User: An isoleucine at the start of a helix in tropinone reductase, a flowering-plant enzyme, faces both chains of an antibody Fv. Which substitutions suit the site around it?

The target is: MDGFSKDKRWNLQGMTALVTGGTKGIGYAIVEELAGLGARVHTCSRTITELNDCLLEWKAKGFRVTGSVCDVSNQAQREKLLNAVSSEFNGKLNVLIFQS

The starting Fv is: VH: DVQLQESGPSLVKPSQTLSLTCSVTGDSISGGGWSWIRKFPGNRLEYMGYVFNEEYTYYNPSLKSRISITRDTSKNQYYLDLNSVTTEDTATYYCANGSGQYWGQGTLVTVSA VL: DIVLTQSPATLSVTPGNSVSLSCRASQSSDGEVHWYQQKSHESPRLLIKFDSQRMSGIPSRFSGSGSGTDFTLSINSVETEDFGMYFCQQDTVDSVTFGGGTKLEIK

Computed backbone of the complex, before any changes:
């Protein structure tokens, strides 16, 4: 119904994003908005259950979202996350949103 | 609908590697995490681990030196390898998605000489 | 590592009565547990996620509660199809563990 408004002004097709902490709160809203506008989004959560639960919901909505289980307060885990995301997006990460 | 099916040997000798395959239909395995769980005689469950990709895995510390969980997205399959098995590894092995909403039927693996 | 202790190990109940199944964590983690049912010759079935969120299709007689280290699965007016094993599970970045289970059986 109101998808024409999104199609007319804002389209993120071809954009890639990493949103940390995207399974709750503000992070969740950011993932929904970016993916709803056509971006490929990678997100993370501290638990496998919460992450997969959200990924199933987003898949059902037709969103292109992938995820990792990651404690972003841990430096080694952050570095591993960024390397994996860079590889996933073939070195092209357009947006990084660090939400803890 | 998402369906998972375990396949592999039902009998493995001690000291060998137990190798199982989970075939997934109805969804791509590349977008989420995928788990292995086993049930021992006596109805105790043990979470063995999960994989998102080769860089993001979790292994139960009690199994960490013996377990490997990998995937092949082109076949839409993921795998369990458990090295150096003993009779204590006799169990029904399940694959499941990472949130525990979808499970395979389970496959009994007996470790015996 | 986080140990989940379920009690009692076996719970005998007459259909129509209500029961509570206990799950206690050895330390507080994210404070959330998940509950599974497993009947004979079936795969585990997720009943409750995140302490109290009932899965679609699970009867309203099942409910979960608790926080910190003490969690409870309640079954109001047990029916004959409810008999079987019940497991709690927790997950964090570093640990995913199941409790030892409670067998619910007919009295």
């Amino acid at each position: 119904m109101d998808g024409f408004s999104k199609d007319k002004r804002w389209n993120l097709q071809g954009m890639t994003a990493l949103v940390t902490g995207g399974t709750k709160g503000i992070g969740y809203a950011i993932v929904e908005e970016l993916a709803g506008l056509g971006a490929r989004v990678h997100t993370c959560s501290r638990t496998i259950t919460e992450l997969n639960d959200c990924l199933l919901e987003w898949k059902a909505k037709g969103f292109r979202v992938t995820g990792s289980v990651c404690d972003v307060s841990n430096q080694a885990q952050r570095e591993k996350l960024l390397n994996a995301v860079s590889s996933e997006f073939n070195g092209k990460l357009n947006v990084l949103i660090f939400q803890s | 609908d998402v369906q998972l099916q375990e396949s592999g040997p039902s009998l493995v000798k001690p000291s060998q590697t137990l190798s199982l395959t989970c075939s997934v239909t109805g969804d791509s395995i590349s977008g989420g995490g995928w788990s292995w769980i086993r049930k021992f005689p006596g109805n105790r469950l043990e979470y063995m681990g999960y994989v998102f990709n080769e860089e993001y895995t979790y292994y139960n510390p009690s199994l960490k030196s013996r377990i490997s969980i990998t995937r092949d997205t082109s076949k839409n399959q993921y795998y369990l390898d458990l090295n150096s098995v003993t009779t204590e590894d006799t169990a029904t092995y399940y694959c499941a998605n990472g949130s525990g909403q979808y499970w395979g039927q389970g496959t009994l693996v007996t470790v015996s000489a | 590592d986080i140990v989940l202790t379920q009690s009692p190990a076996t719970l005998s109940v007459t259909p129509g009565n209500s029961v509570s199944l206990s799950c206690r964590a050895s330390q507080s983690s994210d404070g959330e547990v998940h509950w599974y049912q497993q009947k004979s010759h079936e795969s585990p079935r997720l009943l409750i996620k995140f302490d109290s969120q009932r899965m679609s299709g699970i009867p309203s007689r099942f409910s979960g509660s608790g926080s910190g280290t003490d969690f409870t699965l309640s079954i109001n007016s047990v029916e004959t199809e409810d008999f079987g094993m019940y497991f709690c599970q927790q997950d964090t970045v570093d640990s995913v563990t199941f409790g030892g289970g409670t067998k619910l059986e007919i009295k």

Reply: Every structure and verdict here comes from computation, not from measured affinity. HC and LC mark the antibody's heavy and light chains, each numbered sequentially, and unprefixed residues are the target's. Each design is compared with the template, the best design so far.

User: HC Tyr50 packs on Ile48 and Val69. HC Tyr56 lies against Ser68, Lys80 and Ala84 and hydrogen-bonds to the Lys80 and Leu81 backbone. Characterise the outcome of HC tyrosine 50 to leucine with HC tyrosine 56 to isoleucine.

Reply: Predicted binding is impaired. HC Leu50 keeps only Ile48, and HC Ile56 only Ser68. The shorter side chains probably lack the reach, though neither can be blamed alone.

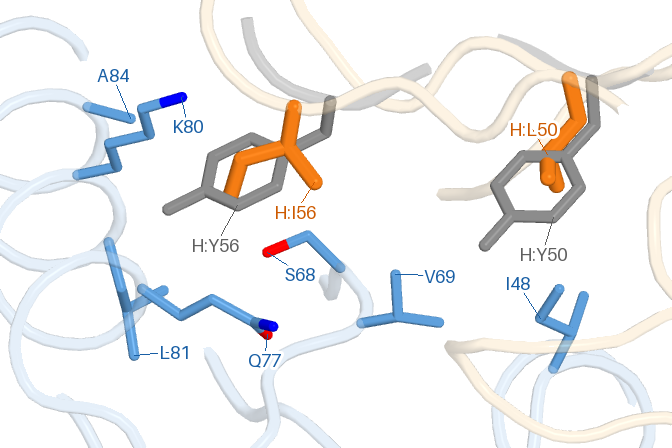
HC tyrosine 50 to leucine and HC tyrosine 56 to isoleucine near Ile48, Ser68 and Val69, with old side chains gray, new ones orange and target residues blue. Here and below, any dashes link polar atoms that lie close in one sampled model; some don't hold up in repeat predictions, and the text doesn't count them.

User: LC Phe50 rests on Thr49 and Glu50. LC Asp91 packs on Thr47 and Ile48, and hydrogen-bonds to Thr49 and the backbone of Ile48 and Thr49. Does LC phenylalanine 50 to histidine with LC aspartate 91 to histidine gain or lose affinity?

Reply: It loses a great deal of predicted affinity. No reliable binding arrangement emerges, so the new contacts and each substitution's share are unknown.

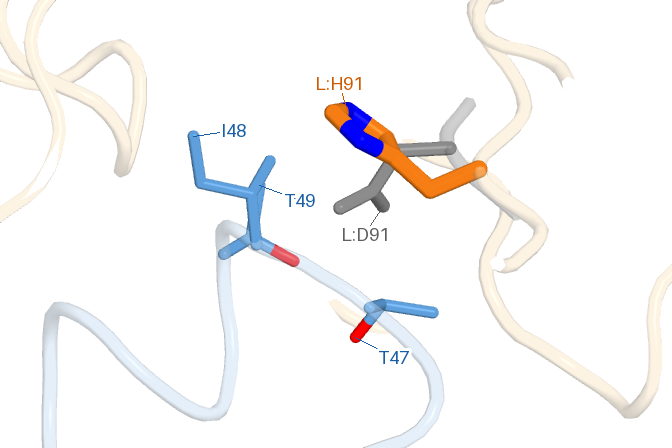
LC aspartate 91 to histidine, with Thr47, Ile48 and Thr49.

User: HC Tyr102 grazes Leu56. Does HC tyrosine 102 to phenylalanine hold the target more firmly?

Reply: No, about as firmly in the model. The ring now packs on Leu56, but the hydroxyl seems to matter little either way.

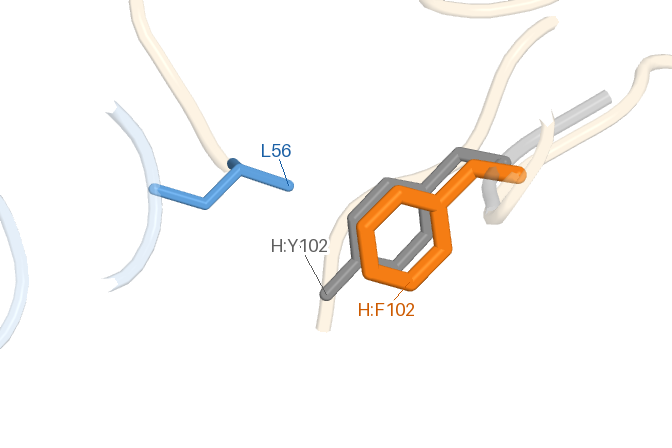
HC tyrosine 102 to phenylalanine, beside Leu56.

User: Would LC aspartate 91 to glutamate, at the contact with Thr47, Ile48 and Thr49, be a step backward?

Reply: No, the prediction is more like standing still. Glutamate keeps the hydrogen bonds and adds one to Thr47. A longer carboxylate apparently still suits the backbone NH groups exposed where a helix begins.

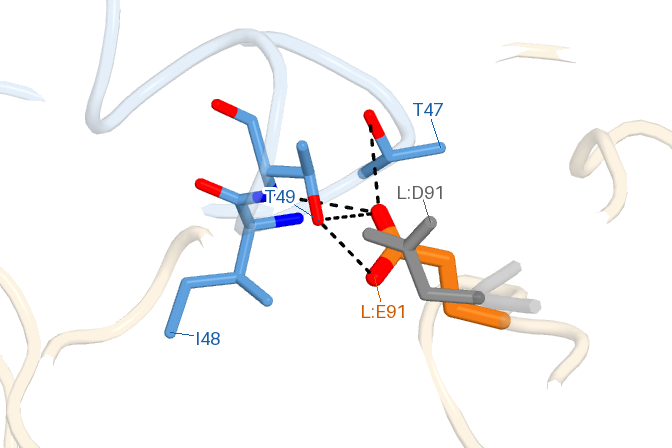
LC aspartate 91 to glutamate, with Thr47, Ile48 and Thr49.

User: HC Gly32 only brushes Asn52 and Leu55. How does HC glycine 32 to leucine compare with the template?

Reply: It outperforms it in predicted affinity and becomes the template. HC Leu32 packs on Leu55 and Leu56, probably covering a hydrophobic patch that glycine leaves open. Elsewhere, the HC Ser28 backbone gains a hydrogen bond to Lys59, while HC Tyr56 loses its bonds to the target backbone.

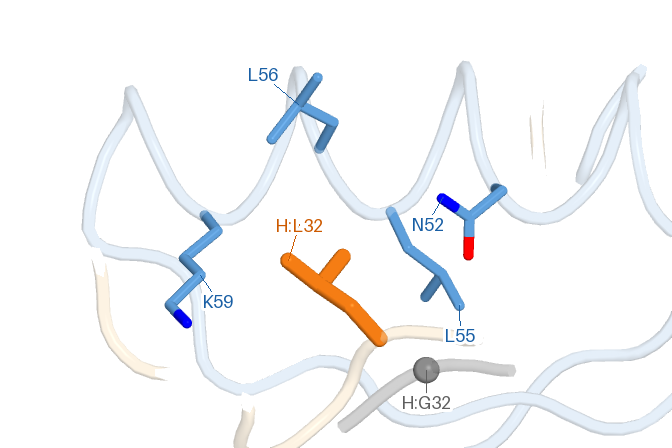
HC glycine 32 to leucine, among Asn52, Leu55, Leu56 and Lys59.

User: HC Tyr50 now packs on Ile48. Is HC tyrosine 50 to methionine deleterious?

Reply: Yes, it is predicted to be. Methionine still meets Ile48, but HC Phe52 no longer does. A rigid ring may support this area better than a flexible chain.

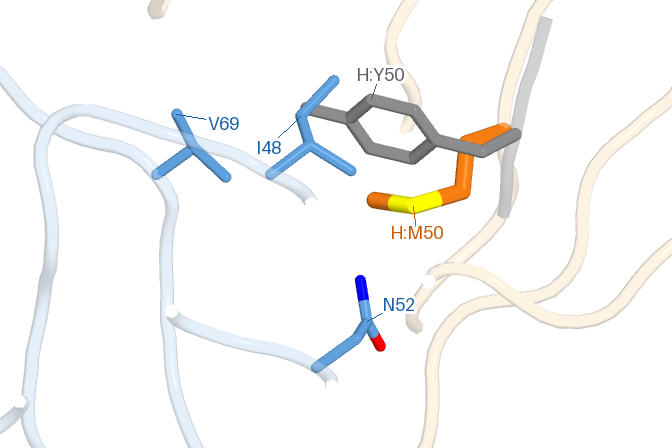
HC tyrosine 50 to methionine, with Ile48, Asn52 and Val69.

User: Characterise the outcome of HC tyrosine 50 to arginine, at that same Ile48 contact.

Reply: Predicted binding is severely impaired, and the model cannot place the antibody with confidence. Burying a charge against isoleucine is a plausible cause.

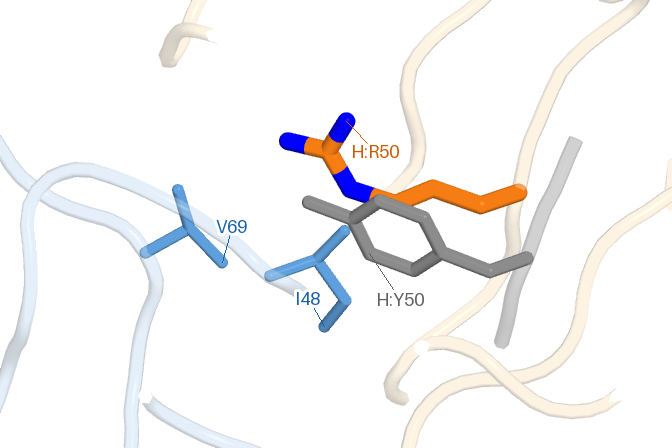
HC tyrosine 50 to arginine, with Ile48 and Val69.

User: LC Asp91 still holds Thr47, Ile48 and Thr49. Does LC aspartate 91 to asparagine gain or lose affinity?

Reply: It loses affinity in the prediction. Asparagine keeps the Thr47 packing and the bond to Thr49, but neither backbone bond. A neutral amide may suit the start of the helix less well than a carboxylate.

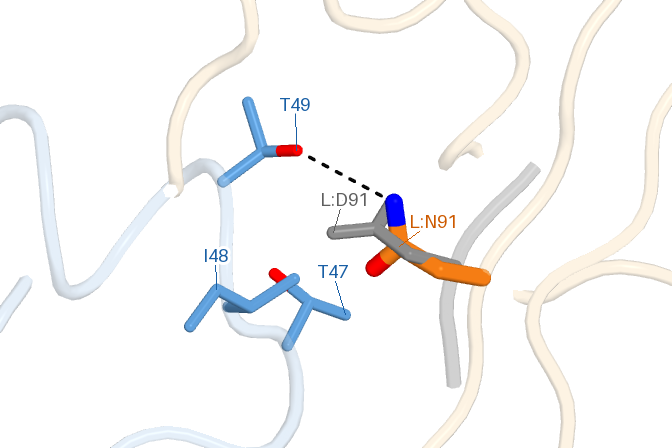
LC aspartate 91 to asparagine, with Thr47, Ile48 and Thr49.

User: HC Tyr56 now just skims Ser68, as HC Gly98 does Ile48, Thr49 and Asn52. Does HC tyrosine 56 to phenylalanine with HC glycine 98 to leucine bind more firmly?

Reply: No, less firmly, as computed. HC Phe56 packs on His42, Ser68 and Ala84, and HC Leu98 on Ile48 and Asn52. However, LC Asp91 loses a bond to Thr49 and HC Phe52 leaves Ile48. The added bulk may displace neighbours, but the two effects cannot be separated.

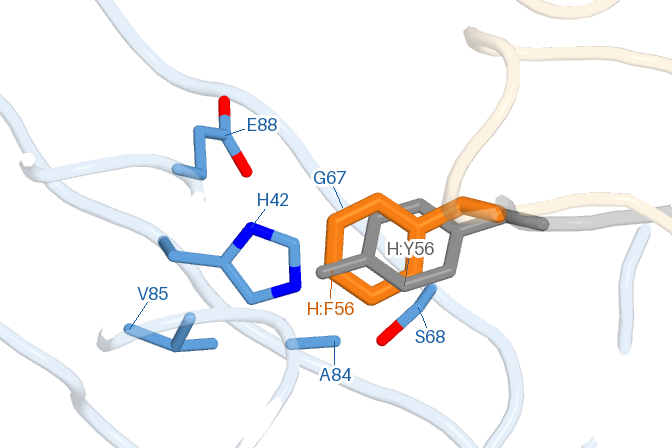
HC tyrosine 56 to phenylalanine, near His42, Ser68 and Ala84.

User: Would LC aspartate 91 to proline, replacing the hydrogen-bond partner of Ile48 and Thr49, be a step backward?

Reply: No, predicted binding stays about level. Proline packs on Thr47 and makes none of those bonds, so they are not indispensable. The contacts don't explain why it fares better than asparagine.

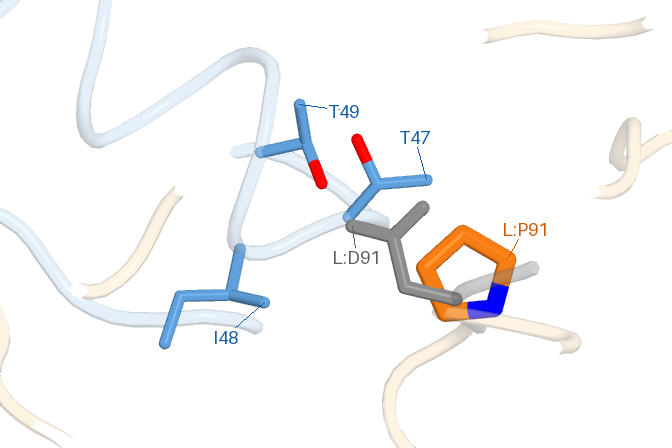
LC aspartate 91 to proline, with Thr47, Ile48 and Thr49.

User: Neither HC Tyr102 nor LC Arg54 has a lasting target contact in this template. How does HC tyrosine 102 to tryptophan with LC arginine 54 to leucine compare?

Reply: It is predicted to outperform the template, and both substitutions carry forward. HC Trp102 packs on Leu56, LC Leu54 stays clear of the target, and LC Asp30 gains contact with Arg46. The larger ring may help, but this pair alone cannot show that.

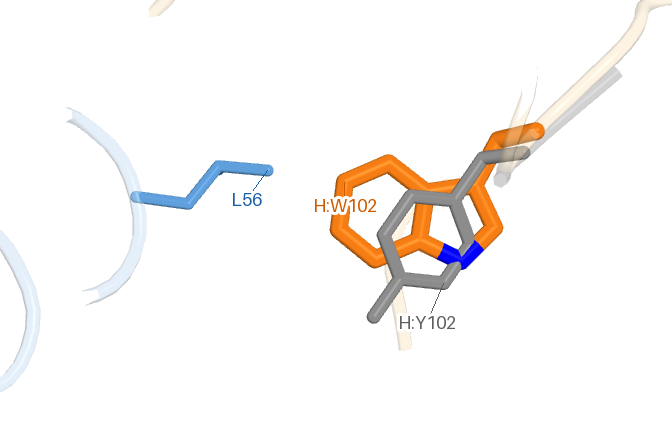
HC tyrosine 102 to tryptophan, beside Leu56.

User: LC Glu32 makes no consistent contact with the target. Is LC glutamate 32 to aspartate deleterious?

Reply: No, it is computed to be advantageous, and it joins the template. The aspartate only grazes Thr47, too little to explain the gain.

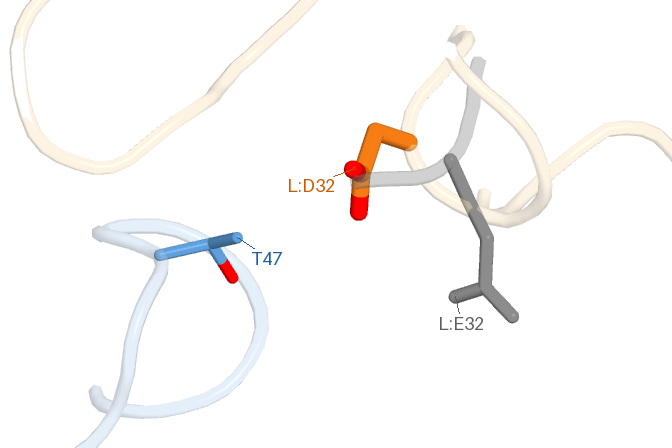
LC glutamate 32 to aspartate, beside Thr47.

User: HC Trp102 sits on Leu56. Characterise the outcome of HC tryptophan 102 to tyrosine.

Reply: Modelled binding is impaired, and tyrosine hardly reaches Leu56. With LC Leu54 still present, this isolates a benefit from tryptophan. Its double ring probably spans a gap that tyrosine and phenylalanine cover less well.

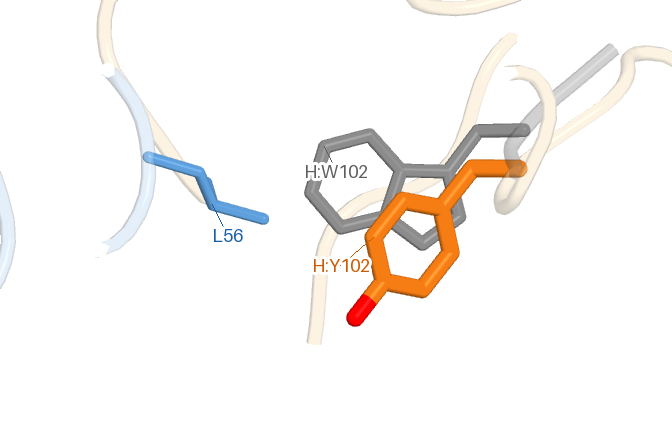
HC tryptophan 102 to tyrosine, beside Leu56.

User: HC Phe52 now packs on Leu55 and Thr66. Does HC phenylalanine 52 to leucine gain or lose affinity?

Reply: Neither; predicted affinity is about unchanged, so phenylalanine stays. Leucine shifts to Ser68, and HC Tyr56 picks up Ser68 and Lys80 contacts. These may offset others lost at Ile48, Asn52 and Lys59.

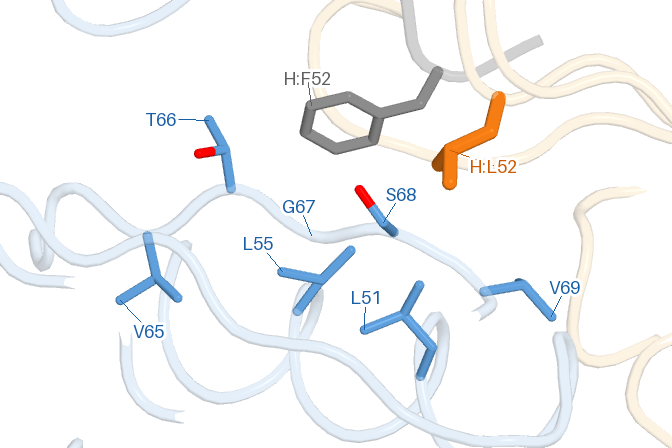
HC phenylalanine 52 to leucine, near Leu55, Thr66 and Ser68.

User: LC Lys49 forms a salt bridge with Asp53, and LC Asp91 packs on Thr47 and bonds to Ile48 and Thr49. Does LC lysine 49 to arginine with LC aspartate 91 to methionine bind more firmly?

Reply: No, far less firmly in the model. Arginine keeps the salt bridge, while methionine only packs on Ile48. Lost hydrogen bonds alone are an unlikely explanation, given the proline result. Methionine may fit poorly, but arginine could contribute too.

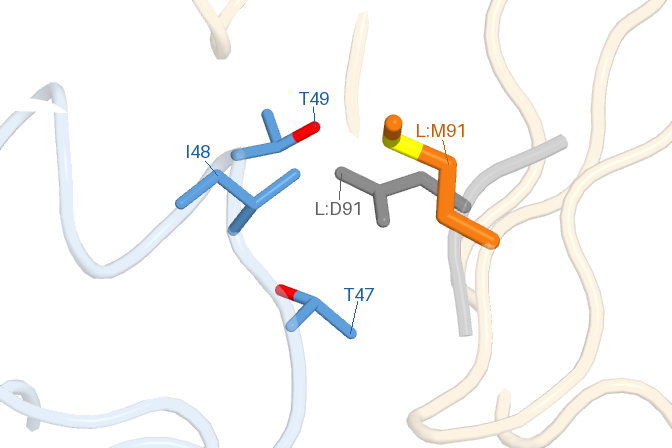
LC aspartate 91 to methionine, with Thr47, Ile48 and Thr49.

User: LC Gly31 has no regular target contact. Would LC glycine 31 to lysine be a step backward?

Reply: Yes, predicted binding worsens. Lysine makes no lasting contact either, while HC Tyr50 loses its hydrogen bond and packing with Asn52. The effect seems indirect, perhaps through the loop's shape.

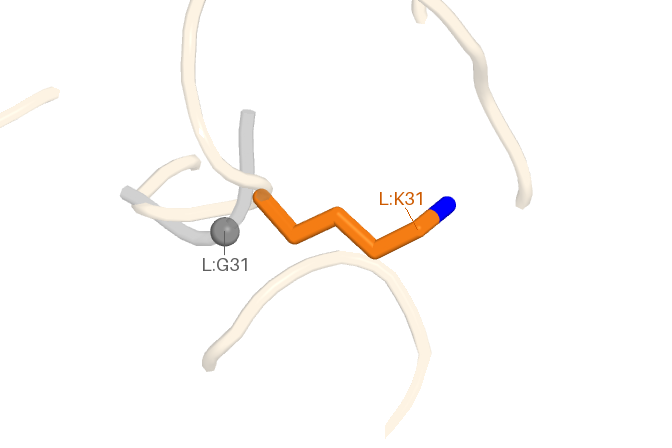
LC glycine 31 to lysine, with no target residue close enough to be drawn.

User: Which design is best overall, and what does this target want?

Reply: The best carries HC glycine 32 to leucine, HC tyrosine 102 to tryptophan, LC arginine 54 to leucine and LC glutamate 32 to aspartate. Its predicted binding is far better than the starting Fv's, with moderate confidence in the interface.

Its sequence is: VH: DVQLQESGPSLVKPSQTLSLTCSVTGDSISGLGWSWIRKFPGNRLEYMGYVFNEEYTYYNPSLKSRISITRDTSKNQYYLDLNSVTTEDTATYYCANGSGQWWGQGTLVTVSA VL: DIVLTQSPATLSVTPGNSVSLSCRASQSSDGDVHWYQQKSHESPRLLIKFDSQLMSGIPSRFSGSGSGTDFTLSINSVETEDFGMYFCQQDTVDSVTFGGGTKLEIK

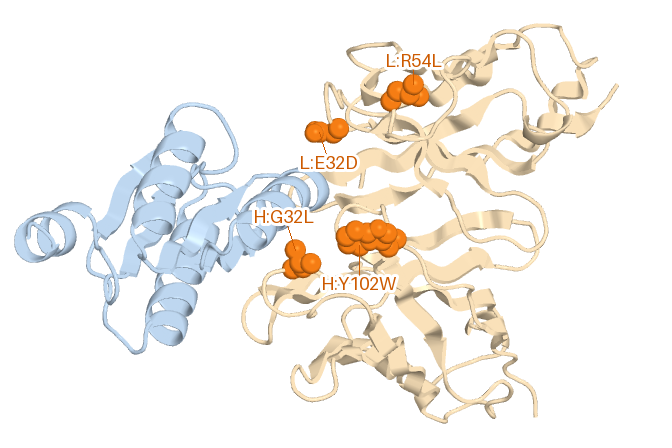
The whole final complex, with the target pale blue, the binder pale orange and side chains that differ from the start as orange spheres.

The predictions favor hydrophobic cover for Leu55 and Leu56, from leucine at HC 32 and tryptophan at HC 102. They favor tyrosine at HC 50, against Ile48 and Asn52, while HC 52 accepts phenylalanine or leucine. At LC 91, facing Thr47 to Thr49, aspartate serves well, and glutamate and proline each match it. Aspartate is preferred to glutamate at LC 32, for unclear reasons.

The modelled interface also keeps salt bridges from HC Asp27 to Lys59 and LC Lys49 to Asp53, with LC Phe50 on Thr49 and Glu50, LC Val93 at Arg46, and HC Tyr56 bonded to Glu88. None of these antibody residues is tested alone.

The predictions disfavor methionine and especially arginine at HC 50, asparagine at LC 91 and lysine at LC 31. Histidine or methionine at LC 91, leucine at HC 50 and replacements for HC Tyr56 are suspect too, though each loses only alongside another substitution.